The target is Zwei Ig domain protein zig-8-like from Neoptera, possibly a single domain of it: MQESKEFPTSRAYTTLTDEPKFAEPIPNVTVALGRDAALPCVVENLGEYKVAWIHIDRQMILTIHRHVITKVQRFSVSHDSQKTWLLHVSGVQQEDRGYYMCQVNTNPMINQVGYLQVV

The starting binder is a nanobody, with residues numbered sequentially along the chain: QVQLQESGGGLVQPGGSLRLSCAASGSIASIPLMGWYRQPPGKQREWVATITNNGFTRYADSVKGRFAISRDNAKNTVYLQMNDLKPEDTAVYYCNARELLSRSWGQGTQVTVSS

The predicted pose of the binder on its target:
Amino acid sequence: MQESKEFPTSRAYTTLTDEPKFAEPIPNVTVALGRDAALPCVVENLGEYKVAWIHIDRQMILTIHRHVITKVQRFSVSHDSQKTWLLHVSGVQQEDRGYYMCQVNTNPMINQVGYLQVV
Amino acid sequence: QVQLQESGGGLVQPGGSLRLSCAASGSIASIPLMGWYRQPPGKQREWVATITNNGFTRYADSVKGRFAISRDNAKNTVYLQMNDLKPEDTAVYYCNARELLSRSWGQGTQVTVSS
């Protein structure tokens, strides 16, 4: 049980280990046209923050947390034990090529970028 | 919802340079994507450049190597440096902010490249 007056301000305590961070870069993924691809975003200490996937080259918001925002039905999202957020792209098309951003809604927001190559 | 105001357009000779500015009414530090689009006479609006809140940049093939997008978060301003301008760069240039649930556009600034 924390001593609420000192511990609940917790600014110094929580800044050491509790803030979200990316555990590893997003790998570049290569996929043949028409096959399926997945881009992983590994986030530690996510807590109640949310992850968004964005296609930079098409300026398109794909997912916010567990919800698929885009009307393009080939995109979906899953997560593995609250650390790995996988963007799934089924039946990859040439326009899916490019840079993708994984963003966490901290203040300031953090993000990292991966690349999907279509061959 | 951020409000955007472009400035810096004008008439310039081929090979010349212009710098466009896009001043935002509020903080741009957490806006995922800021960018520039343009609408040439009689054509649809087309994408020109994008910059993420972390400074990652992308360009349309037609402007790569000639245009540079940048941002100054302290001034809440995005810039487009346009070098080696060509007649086909003539257009109304629009600043755009893409937030997760909304998209904001400026009113545009005219760039005319003519001898």

All structures and binding outcomes here are computational predictions, not measurements.

## Positions 30, 32 and 52

What happens when the binder takes S30G and P32V in CDR1, plus T52I in CDR2? Predicted affinity increases, and this variant becomes the current lead.

G30 only grazes the target's M109, which S30 lay against, while V32 takes up that contact in place of proline's contact with target I54. I52 keeps threonine's contact with target M101 but leaves target I56. The binder's N53 gains a hydrogen bond to the M109 backbone, although L33 loses target I54 and R103 loses its bond to the target's Q59 backbone. Greasy side chains plausibly suit the two methionines, but no replacement can take sole credit.

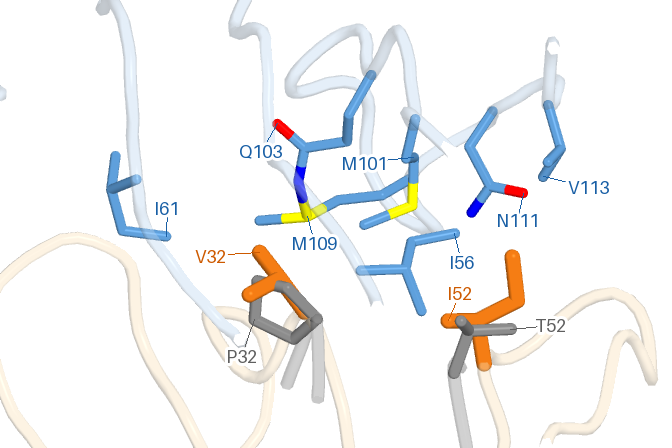
P32V and T52I near target I56, M101 and M109, with old side chains in gray, new ones in orange and target residues in blue. Only one of the repeated predictions is pictured each time, with dashes for its possible hydrogen bonds; the description keeps to bonds found in a majority of the models.

## Phenylalanine at 52

How does I52F fare in CDR2? Predicted affinity decreases.

The ring reaches target I56 and Q59 as well as M101. However, the binder loses hydrogen bonds from N53 to the M109 backbone and from N54 to target N111. The extra bulk may nudge the loop away from its polar partners.

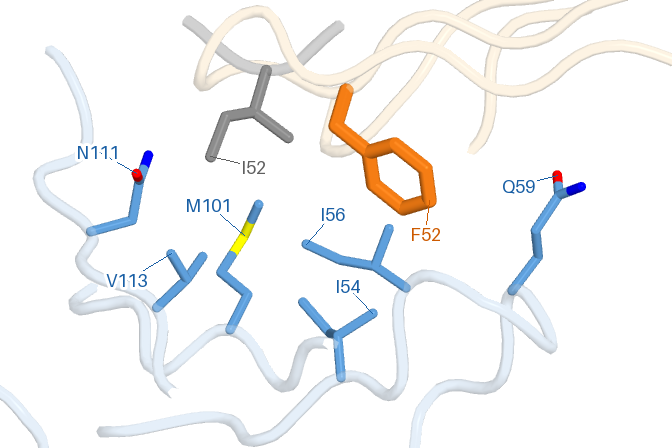
I52F with target I56, Q59, M101 and N111.

## Glutamate at 103

What does reversing a CDR3 charge with R103E do? It increases predicted affinity, so the current lead now carries this replacement too.

The arginine donated a hydrogen bond to target Q59, whereas the glutamate has no lasting partner. Elsewhere, the binder's L33 regains target I54 and R58 settles against target D57. Any benefit seems indirect, perhaps a better seating of the rest of the binder.

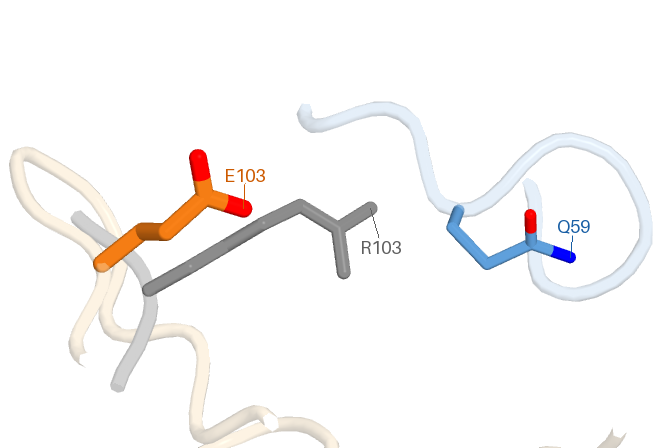
R103E beside target Q59.

## Positions 50, 56 and 58

What follows from T50Y, F56H and R58N, all in CDR2? Predicted affinity decreases sharply, and the binder cannot be placed reliably.

In the current lead, T50 skims target I56 and Q59, F56 rests on target I56, Y99 and V113, and R58 forms a salt bridge with target D57. The variant adds bulk, makes a hydrophobic ring more polar and removes a charge. Any of these could be responsible.

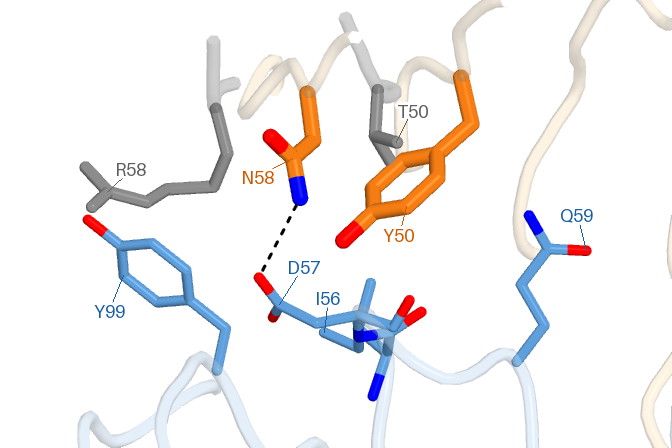
R58N and T50Y with target I56, D57, Q59 and Y99.

## Alanine at 30

Does G30A in CDR1 make a difference? Predicted affinity is essentially unchanged, and the current lead keeps glycine.

Both residues merely brush target M109, so the added methyl group appears to have little to do.

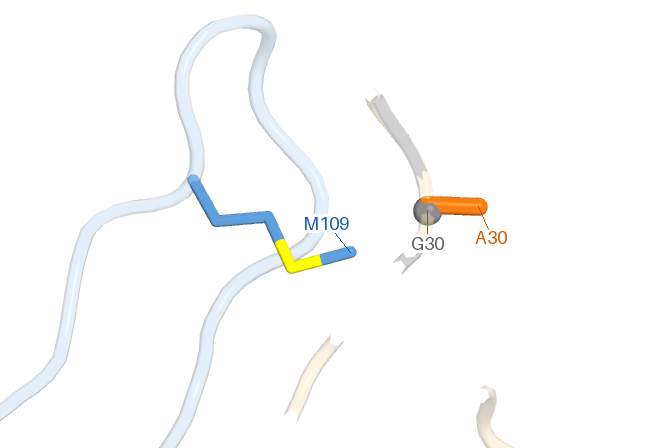
G30A next to target M109.

## Positions 33, 54 and 58

How does the binder respond to L33I in CDR1 with N54E and R58N in CDR2? There is a large decrease in predicted affinity, with no dependable binding pose.

L33 sat against target I54 and Q59, N54 hydrogen-bonded to target N111, and R58 paired with target D57. Removing a positive charge while adding a negative one may be unfavorable near that aspartate, but the effects cannot be separated.

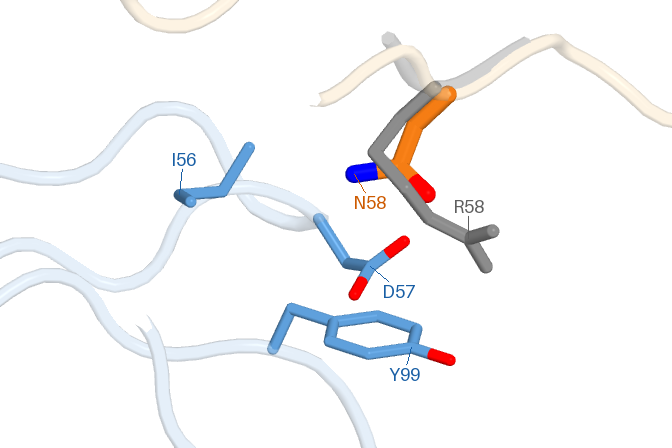
R58N near target I56, D57 and Y99, with the variant overlaid on the current lead's pose.

## Positions 32, 52 and 56

What comes of combining V32L, I52F and F56E? Predicted affinity decreases steeply, and the binder's position becomes uncertain.

The first two enlarge the side chains touching target M109 and M101, and I52F was already unfavorable alone. F56E puts a charge where a ring covered target I56, Y99 and V113, probably a poor match for that hydrophobic surface.

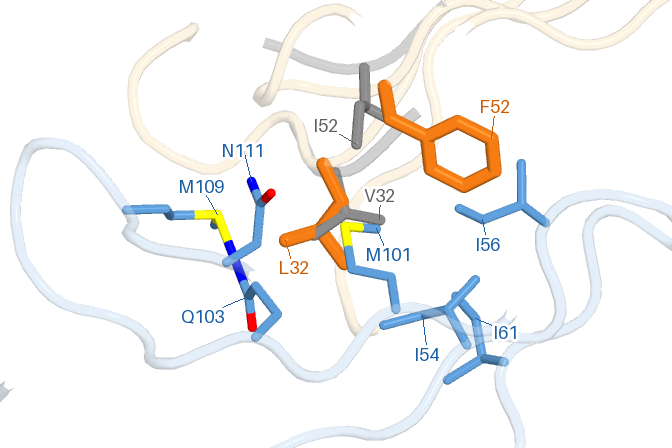
V32L and I52F near target M101 and M109, with the variant overlaid on the current lead's pose.

## Tyrosine at 100

What is the effect of L100Y in CDR3? Predicted affinity stays about level, so leucine remains.

The leucine touches target A52, I61 and I64. Tyrosine gives up I61, reaches M109 and hydrogen-bonds to target Q103. Meanwhile, the binder's V32 switches from M109 to I61, and L101 loses I64. The gains and losses seem to cancel.

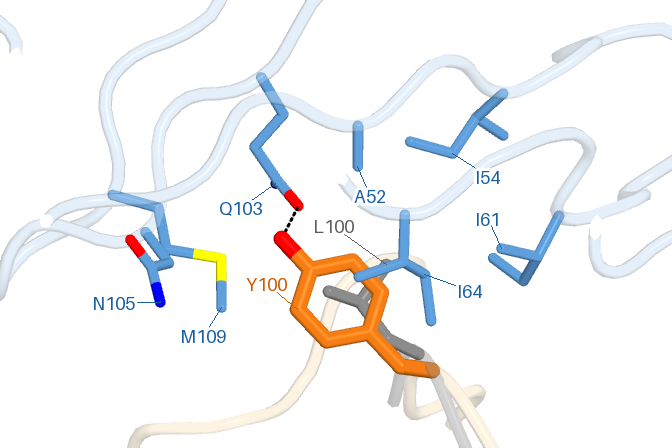
L100Y among target A52, I61, I64, Q103 and M109.

## Positions 30, 32 and 101

What if G30S and V32P restore the original CDR1 while L101R alters CDR3? The variant's predicted affinity decreases.

Serine, like glycine, hardly meets target M109, and R101 still lies against target I64, now bringing a charge to it. Proline makes only glancing contacts where valine rested on M109, and the binder's N53 loses its bond to that residue's backbone. This hints that V32 helps seat the binder, though L101R could also contribute.

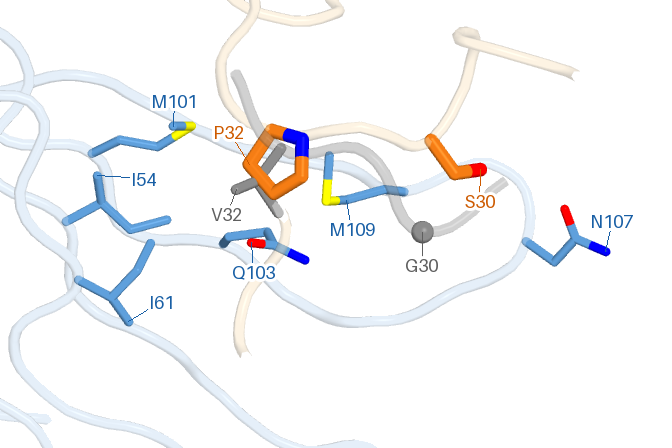
V32P and G30S with target I54, M101, Q103 and M109.

## Positions 56, 100 and 101

How do F56L, L100F and L101V work together? They bring a large decrease in predicted affinity.

L56 keeps target Y99 but loses target I56 and V113. F100 leaves target I61 and spreads across a wider patch, including K50, Q103 and M109, while V101 stays on I64. The binder also loses the hydrogen bonds from N53 to M109 and from N54 to N111. A broader CDR3 footprint apparently cannot make up for a weakened CDR2.

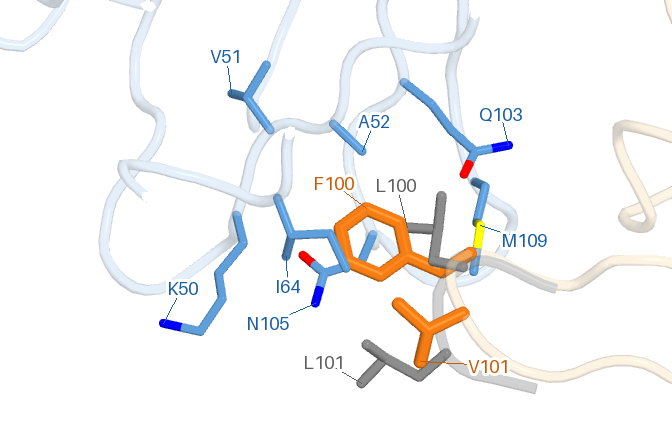
L100F and L101V near target K50, A52, I64, Q103 and M109, with the current lead overlaid on the variant's pose.

## Valine at 33

What does L33V do on its own in CDR1? Predicted affinity decreases greatly, and no credible pose emerges.

Leucine reached target I54 and Q59. Valine is just as nonpolar in character, but it is shorter and branches next to the backbone, as does the isoleucine tried earlier. The site may need leucine's particular shape.

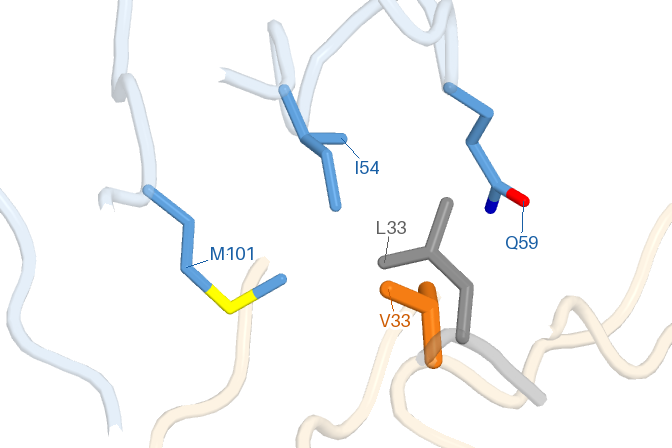
L33V with target I54, Q59 and M101.

## Lysine at 53

How does N53K play out in CDR2? Predicted affinity decreases by a wide margin.

The asparagine hydrogen-bonded to both N111 and the M109 backbone on the target. Lysine finds no stable contact. A compact amide can donate and accept hydrogen bonds at close range, which a long, flexible amine probably cannot mimic.

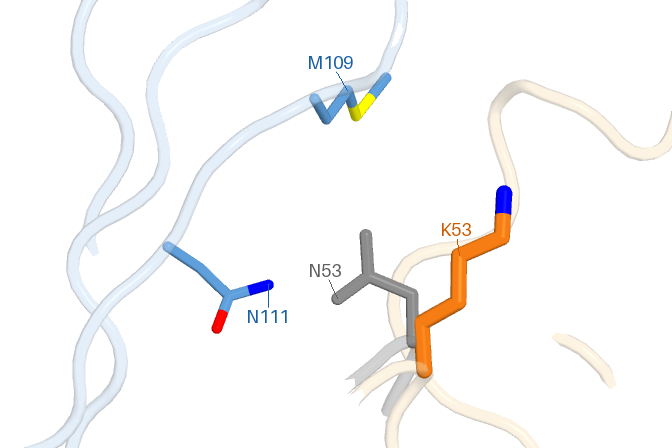
N53K beside target M109 and N111.

## Lysine at 58

What changes with R58K, which keeps the positive charge in CDR2? A large decrease in predicted affinity follows.

Lysine retains the salt bridge to target D57 and the contact with Y99, but loses target I56. The binder's L33 also leaves target I54, while Y37 and T50 gain hydrogen bonds to target Q59. Charge alone seems insufficient, and arginine's length and flat tip may matter too.

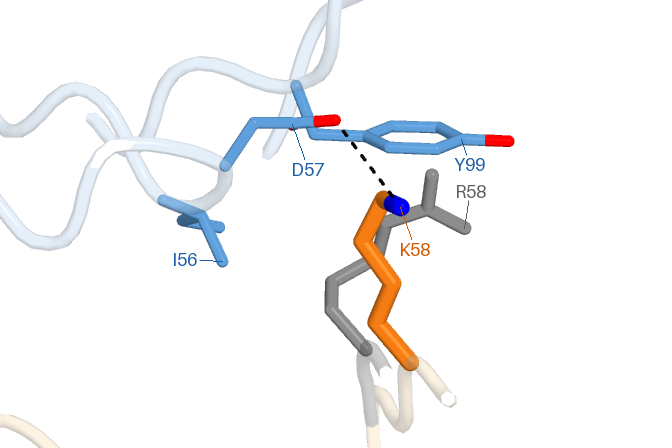
R58K with target I56, D57 and Y99.

## Methionine at 50

What happens with T50M in CDR2? Predicted affinity decreases substantially.

Threonine only skimmed target I56 and Q59, and methionine presses against I56. Yet the binder's L33 loses both target I54 and Q59, and R58 sits less closely against D57 while keeping its salt bridge. The longer side chain may act as a wedge.

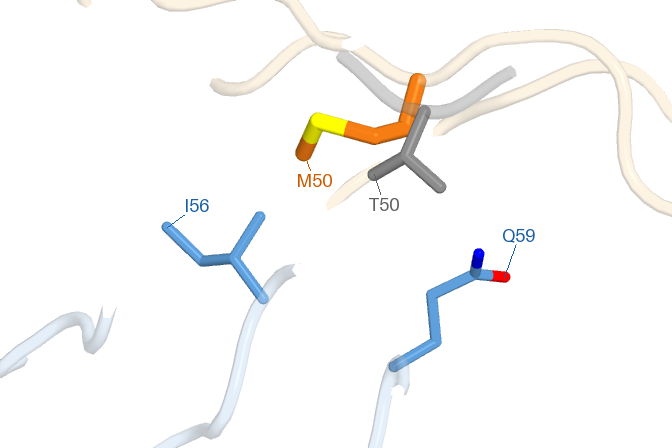
T50M near target I56 and Q59.

## Positions 29, 50 and 56

How does a variant with A29H in CDR1 and T50Q and F56M in CDR2 compare? Its predicted affinity decreases heavily, and its placement is unreliable.

A29 lay at the fringe of target N107 and M109. T50Q again enlarges the side chain near target I56, and F56M removes the ring from target I56, Y99 and V113. Both echo earlier losses, although neither is isolated here.

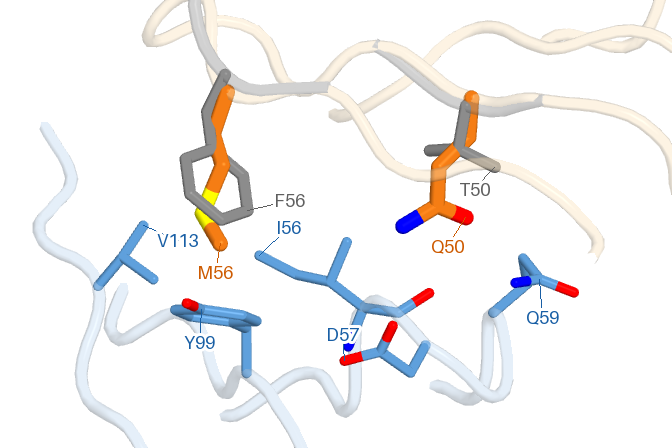
F56M and T50Q near target I56, Q59, Y99 and V113, with the variant overlaid on the current lead's pose.

## Asparagine at 30

Does G30N shift anything? Predicted affinity holds roughly steady, and glycine stays.

Asparagine makes fuller contact with target M109 than glycine does, but this seems to be worth little.

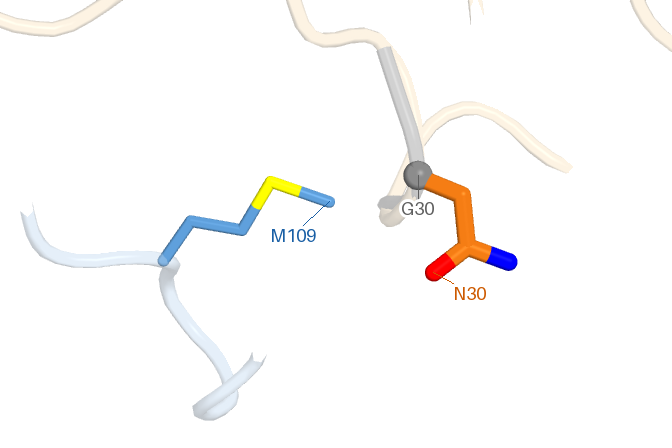
G30N beside target M109.

## Serine at 30

What about G30S by itself? There is no appreciable change in predicted affinity, and the current lead stands.

Serine and glycine both have only a faint contact with target M109. This suggests that the earlier decrease with G30S, V32P and L101R came from one or both of the other replacements.

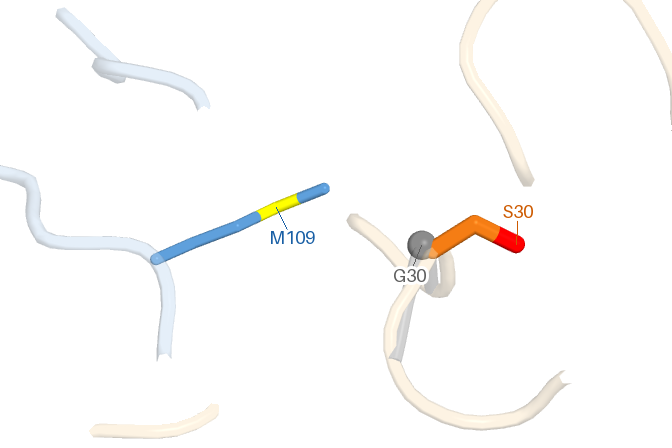
G30S next to target M109.

## What this target wants

The best design carries S30G, P32V, T52I and R103E. Its predicted affinity is far higher than that of the starting nanobody, and its interface is modelled with confidence.

Its sequence is: QVQLQESGGGLVQPGGSLRLSCAASGSIAGIVLMGWYRQPPGKQREWVATIINNGFTRYADSVKGRFAISRDNAKNTVYLQMNDLKPEDTAVYYCNARELLSESWGQGTQVTVSS

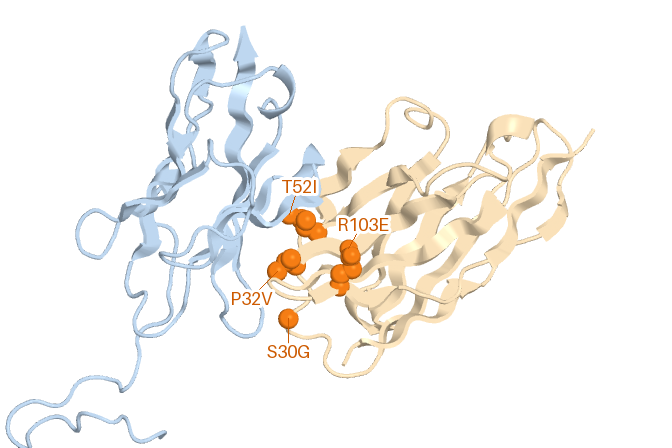
The final complex, with the target in pale blue, the binder in pale orange and side chains that differ from the start as orange spheres.

The predictions favor a binder anchored by CDR2 and L33. The clearest preferences are leucine at 33 against target I54 and Q59, asparagine at 53 bonding to target N111 and the M109 backbone, and arginine at 58 pairing with target D57 while lying on I56 and Y99. Binder N54 adds a bond to N111, and F56 covers target I56, Y99 and V113. Both look worth keeping, though they were only replaced in combinations.

Around these, the predictions favor medium-sized hydrophobic side chains: valine at 32 on target M109, isoleucine at 52 on target M101, and leucines at 100 and 101 by target I64. Tyrosine does about as well at 100. Glutamate beats arginine at 103 without a steady contact, and position 30 accepts glycine, alanine, serine or asparagine.

The predictions argue against added bulk at 50 or 52, and against even conservative replacements such as L33V and R58K. New contacts tend not to pay when they cost the CDR2 hydrogen bonds or the packing of L33.